The site on S-adenosylmethionine decarboxylase proenzyme from Eubacteriales poses a problem of mixed chemistry. It consists largely of β-strands, on which aliphatic and aromatic side chains lie among histidines, serines and acidic groups. A binder has to cover the nonpolar surface while compensating any polar group that it cuts off from water.

Target sequence: MAYQLFLDLYDCNKNKIDDLELVTEIAHKAISDIGAYIVEECSHKFSPIGITYIAVISTSHFSIHTWPEYGYAAIDIFSCDKKIPDSIGEFLKNAFEAKSIKQNRFNRDIKGGA

The starting design was a 67-residue minibinder that met this surface with two helices: SEPPERLKKIRDILKALKPAFSGDKSKTFKAFDKDTGEWYDFSSLTRDEIFDLTTNPMNFEVFEEEN

Modelled complex:
């Protein structure tokens, strides 16, 4: 089973979503809460503003993209063999101090491919 | 079982992003968008282009260039 979660975080704390070290720490905690470990990661702080964090994780991949000028963050979580906990959205919302969050969950049956 | 094709695409994208993010000019990459016919140059990616690559990895083929 492939689990996909797309998170849109609105009205985030602009300083937190432009802080590469903090974004990285939050990503690590979210990945750990999924029950996954990081295989490979990379990240970048854009000039003048914005962050990209991307990781290959043991269950597939994880990404954070931020637009601090809009107070917005997009977070994508893909997991092929573990469900994404229902609590992940609330954790990320609270960690970035977003006023609202939109969550889109998709589950795909890959039985014929696995 | 095989890893998902999406994961393979993400690994290809990370392999290209790492030198781009670190300023390592000895390796350069491009991605071809199969839906639009346009090219993304990893030496000059914007935030929007990186977001498109990672959100829609199945739309792209990544190529390494020699310097």
């Amino acid at each position: 089973m492939a689990y996909q979660l797309f998170l849109d975080l609105y009205d985030c704390n602009k300083n937190k979503i432009d802080d590469l070290e903090l974004v990285t720490e939050i990503a690590h905690k979210a990945i750990s809460d999924i029950g996954a470990y990081i295989v490979e990661e990379c990240s970048h702080k854009f000039s003048p503003i914005g962050i990209t964090y991307i990781a290959v994780i043991s269950t597939s991949h994880f990404s954070i993209h931020t637009w601090p000028e809009y107070g917005y963050a997009a977070i994508d979580i893909f997991s092929c063999d573990k469900k994404i906990p229902d609590s992940i959205g609330e954790f990320l919302k609270n960690a970035f101090e977003a006023k609202s969050i939109k969550q889109n969950r998709f589950n795909r049956d890959i039985k014929g491919g696995a | 079982s095989e890893p998902p094709e999406r994961l393979k695409k993400i690994r290809d994208i990370l392999k290209a992003l790492k030198p781009a993010f670190s300023g390592d000019k000895s390796k350069t990459f491009k991605a071809f968008d199969k839906d639009t016919g346009e090219w993304y140059d990893f030496s000059s990616l914007t935030r929007d282009e990186i977001f498109d690559l990672t959100t829609n990895p199945m739309n792209f083929e990544v190529f390494e260039e020699e310097n």

All structures and binding outcomes described here are computational estimates, and none has been measured.

## I10E/R11I/L14F

For the I10E/R11I/L14F variant, the predicted verdict was an impaired binder. In the binder's first helix, Glu10 added a hydrogen bond to the target's His61, and Phe14 extended its reach to the target's Val56. However, Ile11 and Leu7 both lost touch with Val56, and the binder's Thr55 gave up its hydrogen bond to the target's Asp76. The gains apparently did not cover the losses, though no single mutation could be blamed. The starting sequence remained the working design.

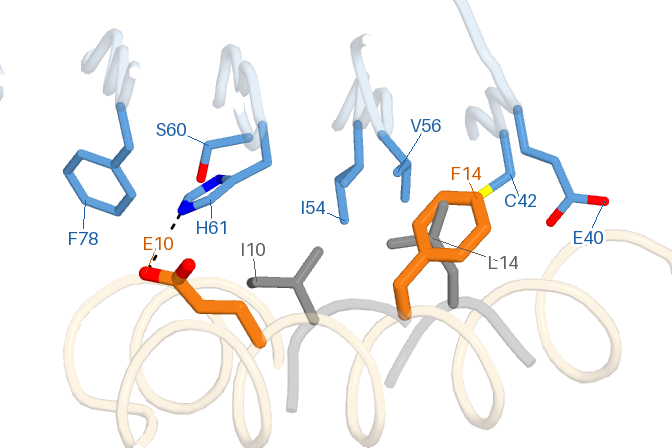
L14F and I10E near target Cys42, Ile54, Val56 and His61, with old side chains gray, new ones orange and target residues blue. These views use one predicted model apiece and draw its polar contacts as dashes; a bond that most other predictions lack is treated as absent in the text.

## R47F

In the R47F variant, predicted recognition of the target was far poorer than in the working design. Arg47, in the binder's second helix, had lain against the target's Phe46 and Trp67, hydrogen-bonded to the Ile49 backbone and formed a salt bridge with Glu69. Phenylalanine retained only the Trp67 contact. This pocket seemed to need both parts of arginine, the long stem for its aromatic walls and the charged tip for its polar groups. Arg47 was kept.

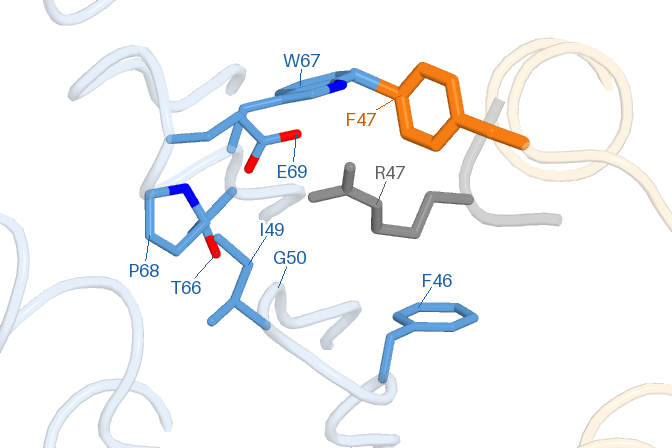
R47F beside target Phe46, Ile49, Trp67 and Glu69.

## R6E/L14I/S44E

R6E/L14I/S44E was modeled next, and it appeared to leave binding about the same. In the first helix, Glu6 still touched the target's His61 but no longer Phe78, while Ile14 preserved most of leucine's packing. Binder position 44, in a loop, made no lasting contact as either serine or glutamate. Even a charge reversal at position 6 was thus tolerated in this combination, but the mutations were not adopted.

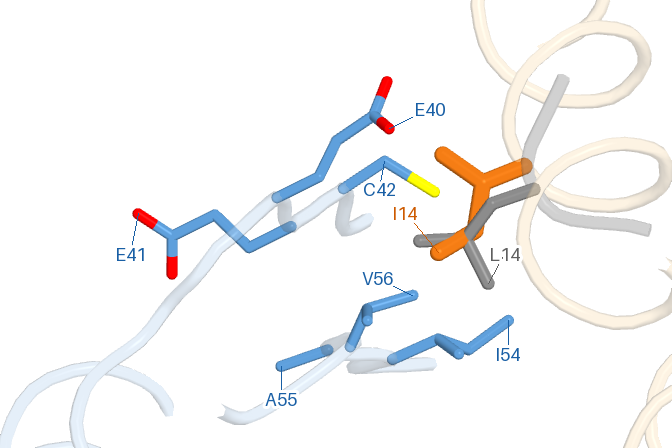
L14I against target Glu40, Glu41, Cys42 and Ile54.

## L14I

Following L14I alone, predicted binding was essentially unaltered. Isoleucine covered the target's Glu40, Cys42 and Ile54 as leucine had, letting go only of Glu41. This stretch of sheet seemed to accept an aliphatic side chain of that size wherever it branched. The working design retained Leu14.

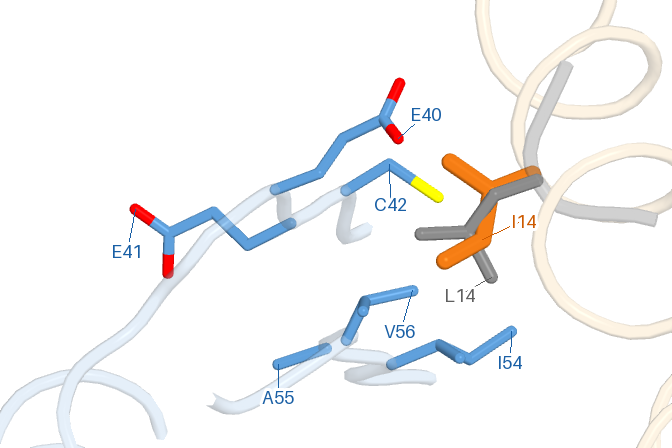
L14I with target Glu40, Cys42, Ile54 and Val56.

## L7D/K18M/F21L

When L7D/K18M/F21L was evaluated, the result was a far looser predicted binder than the working design. All three positions lay along the first helix. Asp7 left the target's Val56 and only grazed Ser60, while Met18 stayed against Glu40 but could not form lysine's salt bridge. Leu21 gained a backbone hydrogen bond to the target's His44 but lost Ser43. Reduced nonpolar cover and the missing ion pair were both plausible causes, and the variant was dropped.

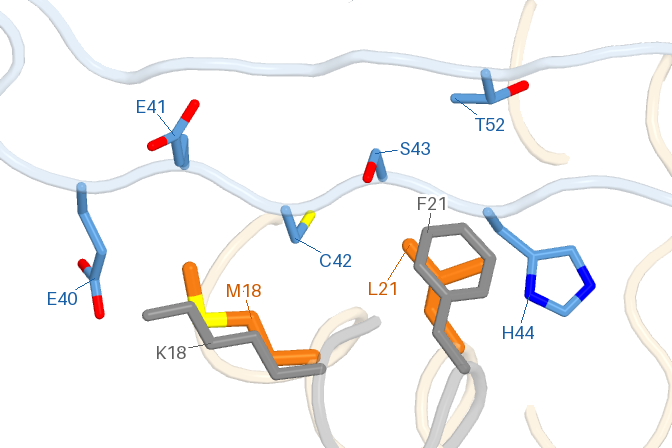
F21L and K18M along target Glu40, Cys42, Ser43 and His44.

## F51Q

The prediction for F51Q was an improved binder. Phe51, in the second helix, had rested on the target's His65, Trp67 and Ala74. Glutamine kept His65 and Trp67 but lost Ala74, and the binder's Asp48 lost its hydrogen bond to Trp67. These contacts did not explain the gain, although a slimmer, polar side chain may sit more comfortably beside a histidine. This variant became the working design.

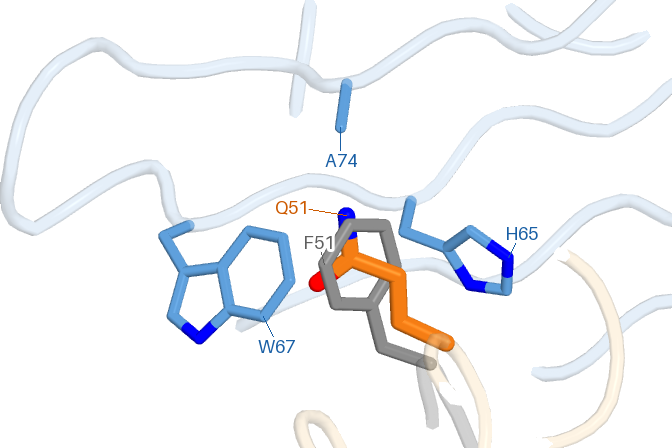
F51Q next to target His65, Trp67 and Ala74.

## T55W

With T55W, modeled recognition of the target fell far below that of the working design. The hydroxyl of the binder's Thr55, in the second helix, had hydrogen-bonded to the target's Asp76. Tryptophan instead lay over Asp76 and the target's Phe6. Covering a carboxylate while removing its partner is costly, and that probably outweighed the new aromatic contact. Thr55 stayed.

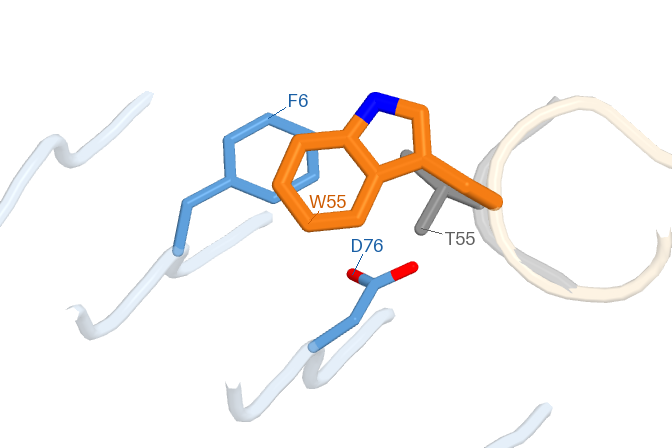
T55W facing target Phe6 and Asp76.

## R6Q/K18M/F21Y

In the model, R6Q/K18M/F21Y appeared to impair binding severely. The binder's Gln6 exchanged packing on the target's His61 and Phe78 for a hydrogen bond to Ser60. Met18 lost Glu40 altogether, and Tyr21 held the target's Cys42 and His44 but not Ser43 or Thr52. As in the earlier variant that altered both positions 18 and 21, the salt bridge disappeared along with some packing, so their effects could not be separated. None of the mutations was retained.

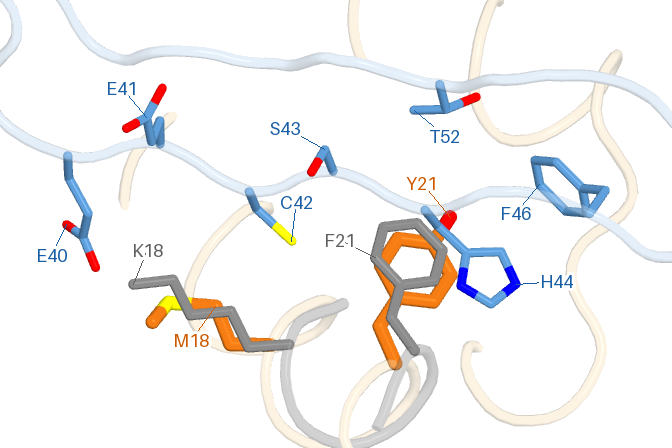
F21Y and K18M near target Glu40, Cys42, His44 and Thr52.

## R47Q/D48P/Q51S

After R47Q/D48P/Q51S, computed binding was greatly reduced. Gln47 kept its contacts with the target's Phe46 and Trp67 and found backbone partners in the target's Ile51 and Thr66, but lost the Glu69 salt bridge and the Ile49 hydrogen bond. Ser51 no longer reached Trp67, which Pro48, like the aspartate before it, only brushed. The binder's Thr55 also lost its bond to Asp76. Proline may additionally have disturbed the second helix. The working design was unchanged.

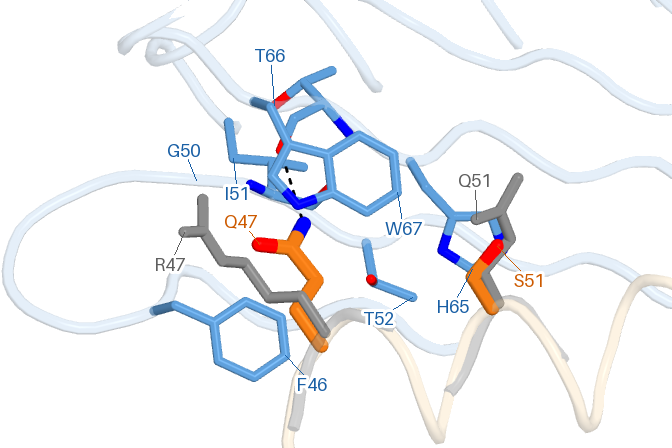
R47Q and Q51S around target Phe46, His65, Thr66 and Trp67.

## P3H

Evaluation of P3H gave a binder predicted to be about as tight as the working design. Near the start of the first helix, histidine touched the target's Cys80 just as proline had. Its polar ring found no hydrogen-bonding partner on the target, and Pro3 was kept.

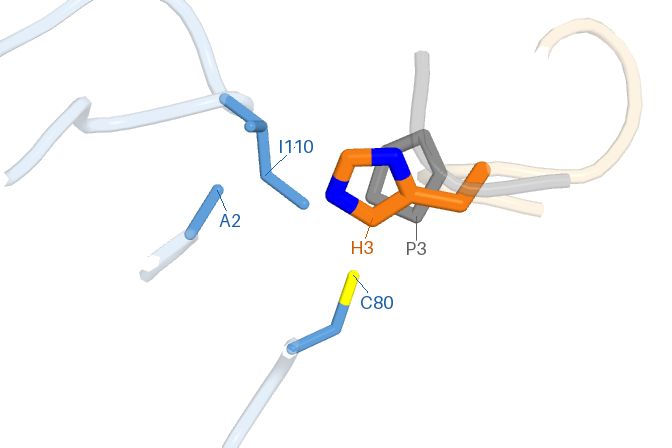
P3H near target Ala2, Cys80 and Ile110.

## K18F

For K18F, the computed verdict was a weaker binder. The binder's Lys18 had lain across the target's Glu40 and Cys42, with its amine pairing with the Glu40 carboxylate. Phenylalanine touched only Cys42. As a single mutation, this gave more direct support to the idea that this acidic part of the sheet favors a flexible, positively charged partner. Lys18 remained.

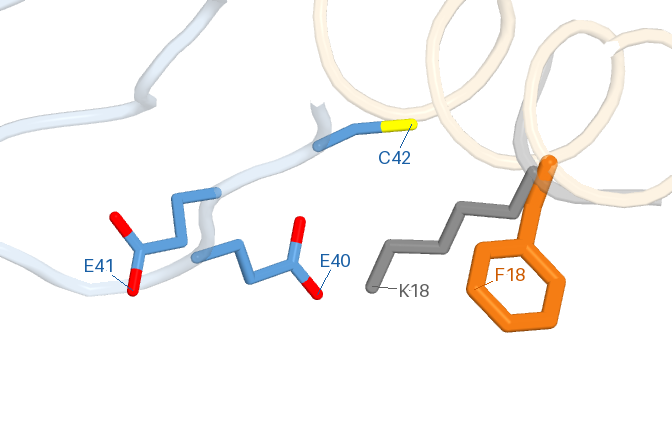
K18F beside target Glu40, Glu41 and Cys42.

## L17I/K18R/R47M

In the L17I/K18R/R47M variant, predicted recognition was far poorer than in the working design. The complex could not be modeled reliably, so no new contacts could be read. The first-helix mutations were chemically conservative, whereas methionine could not supply Arg47's salt bridge to the target's Glu69. That made R47M a reasonable but unproven suspect, and the variant was discarded.

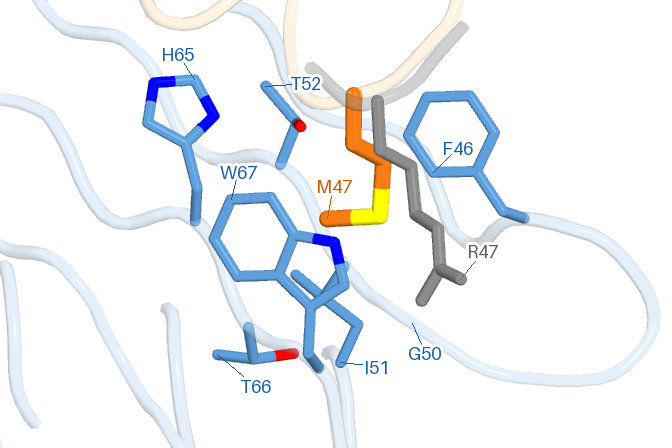
R47M with target Phe46, Thr66 and Trp67.

## P3M

Modeling of P3M suggested that it left binding largely unaffected. Methionine maintained the contact with the target's Cys80 and extended to Phe78. That extra packing brought no evident benefit, which, together with the histidine result, suggested that binder position 3 was a permissive edge of the interface. The working design kept its proline.

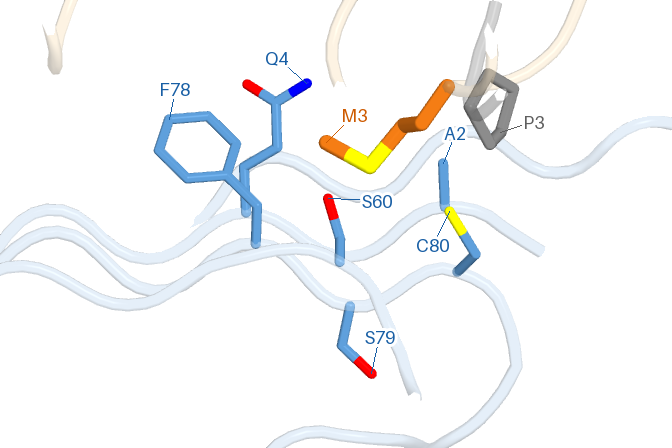
P3M alongside target Phe78, Ser79 and Cys80.

## R47E

Following R47E, predicted binding dropped sharply. Glutamate still lay against the target's Phe46 and Trp67 and hydrogen-bonded to the Thr66 backbone. However, it lost the Ile49 hydrogen bond and put a negative charge where arginine had paired with Glu69. Since the aromatic contacts survived, the result pointed to arginine's charged, hydrogen-donating tip, which every replacement tried here lacked. Arg47 was again retained.

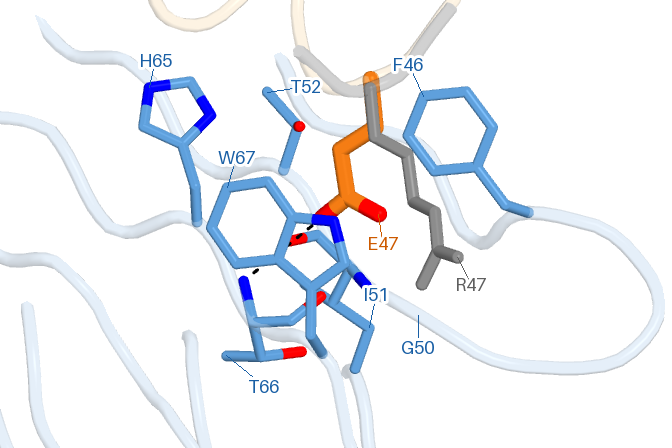
R47E amid target Phe46, Gly50, Thr66 and Trp67.

## R6Q/D48E/T54S

The variant evaluated was R6Q/D48E/T54S, and it was predicted to bind more tightly than the working design. The binder's Gln6 hydrogen-bonded to the target's Ser60 in place of packing on His61 and Phe78. Glu48, a methylene longer than aspartate, both rested against the target's Trp67 and hydrogen-bonded to it. The binder's Ser54 lost threonine's packing on His65 but kept the hydrogen bonds to His65 and His61, as well as contact with the target's Ile54. Better polar pairing was a plausible explanation, though no mutation was tested alone. All three joined F51Q in the working design.

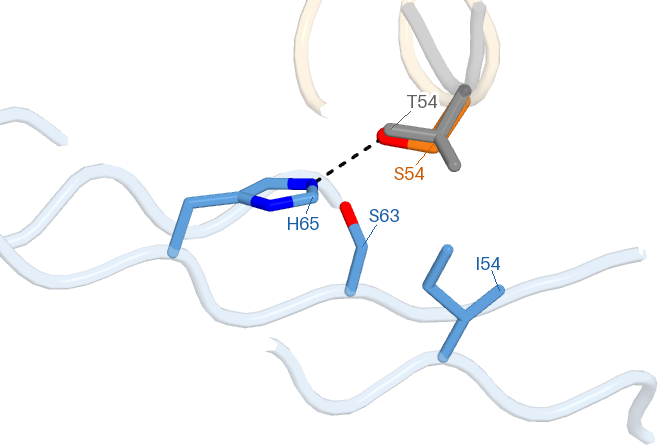
T54S facing target Ile54, Ser63 and His65.

## Q6R/E48D/Q51F

The predicted verdict on Q6R/E48D/Q51F was an impaired binder. These reversions left only the binder's Ser54 different from the starting sequence. Arg6 and Phe51 recovered their original contacts, but the hydrogen bond to the target's Ser60 disappeared, and Asp48 bonded to Trp67 without lying against it. Packing on the target's Cys42, Thr52 and Ile54 also thinned. The result supported Gln6, Glu48 and Gln51 as a group, and they were kept.

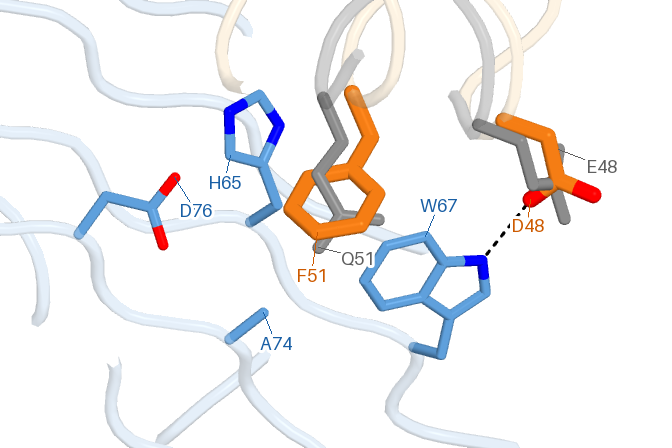
Q51F and E48D by target His65, Trp67, Ala74 and Asp76.

## L14T/F21L/S54A

For L14T/F21L/S54A, computed recognition of the target was much poorer than for the working design. Thr14 lost the target's Cys42 and Ile54. Phe21 had spanned the target's Cys42, Ser43, His44, Phe46 and Thr52, whereas leucine engaged only His44. The binder's Ala54, lacking a hydroxyl, lost the hydrogen bond to His65. Each smaller side chain surrendered something, so the penalty may have been shared. The variant was set aside.

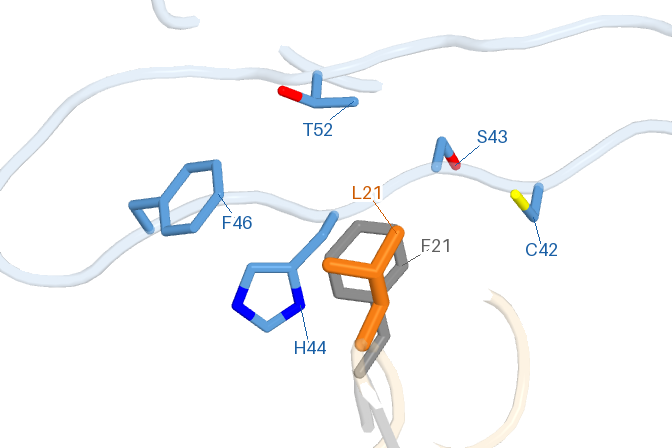
F21L over target Cys42, Ser43, His44, Phe46 and Thr52.

## E2S/L17Y/Q51N

As modeled, E2S/L17Y/Q51N appeared to weaken binding greatly. Binder position 2 had no persistent contact before or after, and Asn51 touched the target's His65 and Trp67 as glutamine had. Tyr17 pressed on the target's Ile54, which leucine had only skimmed. Meanwhile the binder's Gln6 lost its bond to Ser60 and Phe21 lost Ser43 and Thr52, suggesting a shifted first helix despite some new packing elsewhere. The working design stood.

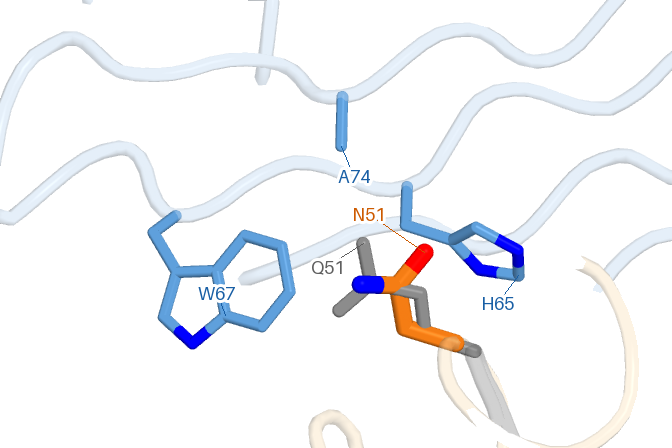
Q51N beside target His65, Trp67 and Ala74.

## L17Y

Following L17Y alone, predicted binding was greatly reduced, so this mutation could have accounted for the preceding result. Tyrosine again met the target's Ile54, while the binder's Ser54 lost that contact, Phe21 lost the target's Thr52 and Pro3 lost Ile110. The bulky ring probably displaced its neighbors from the sheet. Leu17 was retained.

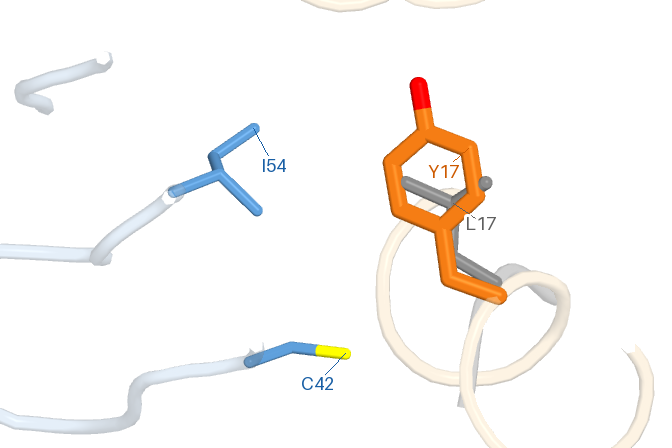
L17Y against target Cys42 and Ile54.

## The design and the site

The best design carried R6Q/D48E/F51Q/T54S and was predicted to bind far better than the starting design, with a confidently modeled interface: SEPPEQLKKIRDILKALKPAFSGDKSKTFKAFDKDTGEWYDFSSLTREEIQDLSTNPMNFEVFEEEN

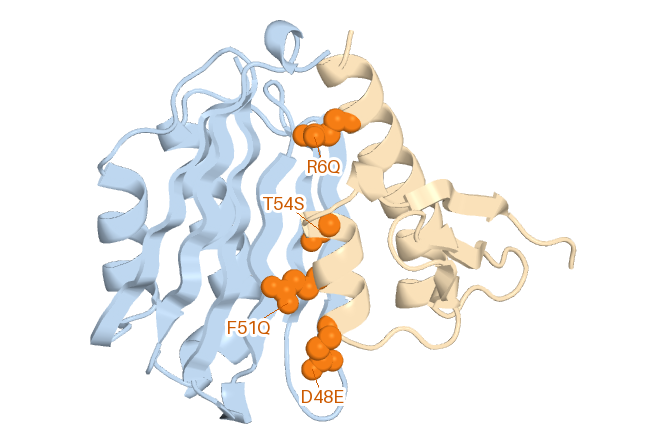
The final complex, with the target pale blue, the binder pale orange and side chains that differ from the start shown as orange spheres.

The predictions favored a binder that paired the target's acidic groups. Single mutations supported arginine at binder position 47, lying against the target's Phe46 and Trp67 while reaching Glu69 and the Ile49 backbone. They likewise supported lysine at 18 for the target's Glu40 and a small hydroxyl side chain at 55 for Asp76.

Over the target's Cys42, Thr52 and Ile54, the models favored nonpolar cover of the right size: leucine or isoleucine at binder position 14, leucine at 17 and, on evidence from combined mutations only, phenylalanine at 21. Beside the target's His65 and Trp67, they preferred glutamine to phenylalanine at 51. Glutamine at 6, glutamate at 48 and serine at 54 were favored as a set, hydrogen-bonding to the target's Ser60, Trp67 and His65, respectively. Binder position 3 was tolerant.

The changes to avoid, according to the predictions, were removing the positive charge at binder position 47 or 18 and introducing a large aromatic ring at 17 or 55. Added packing did not appear to repay a lost polar partner or a displaced neighbor.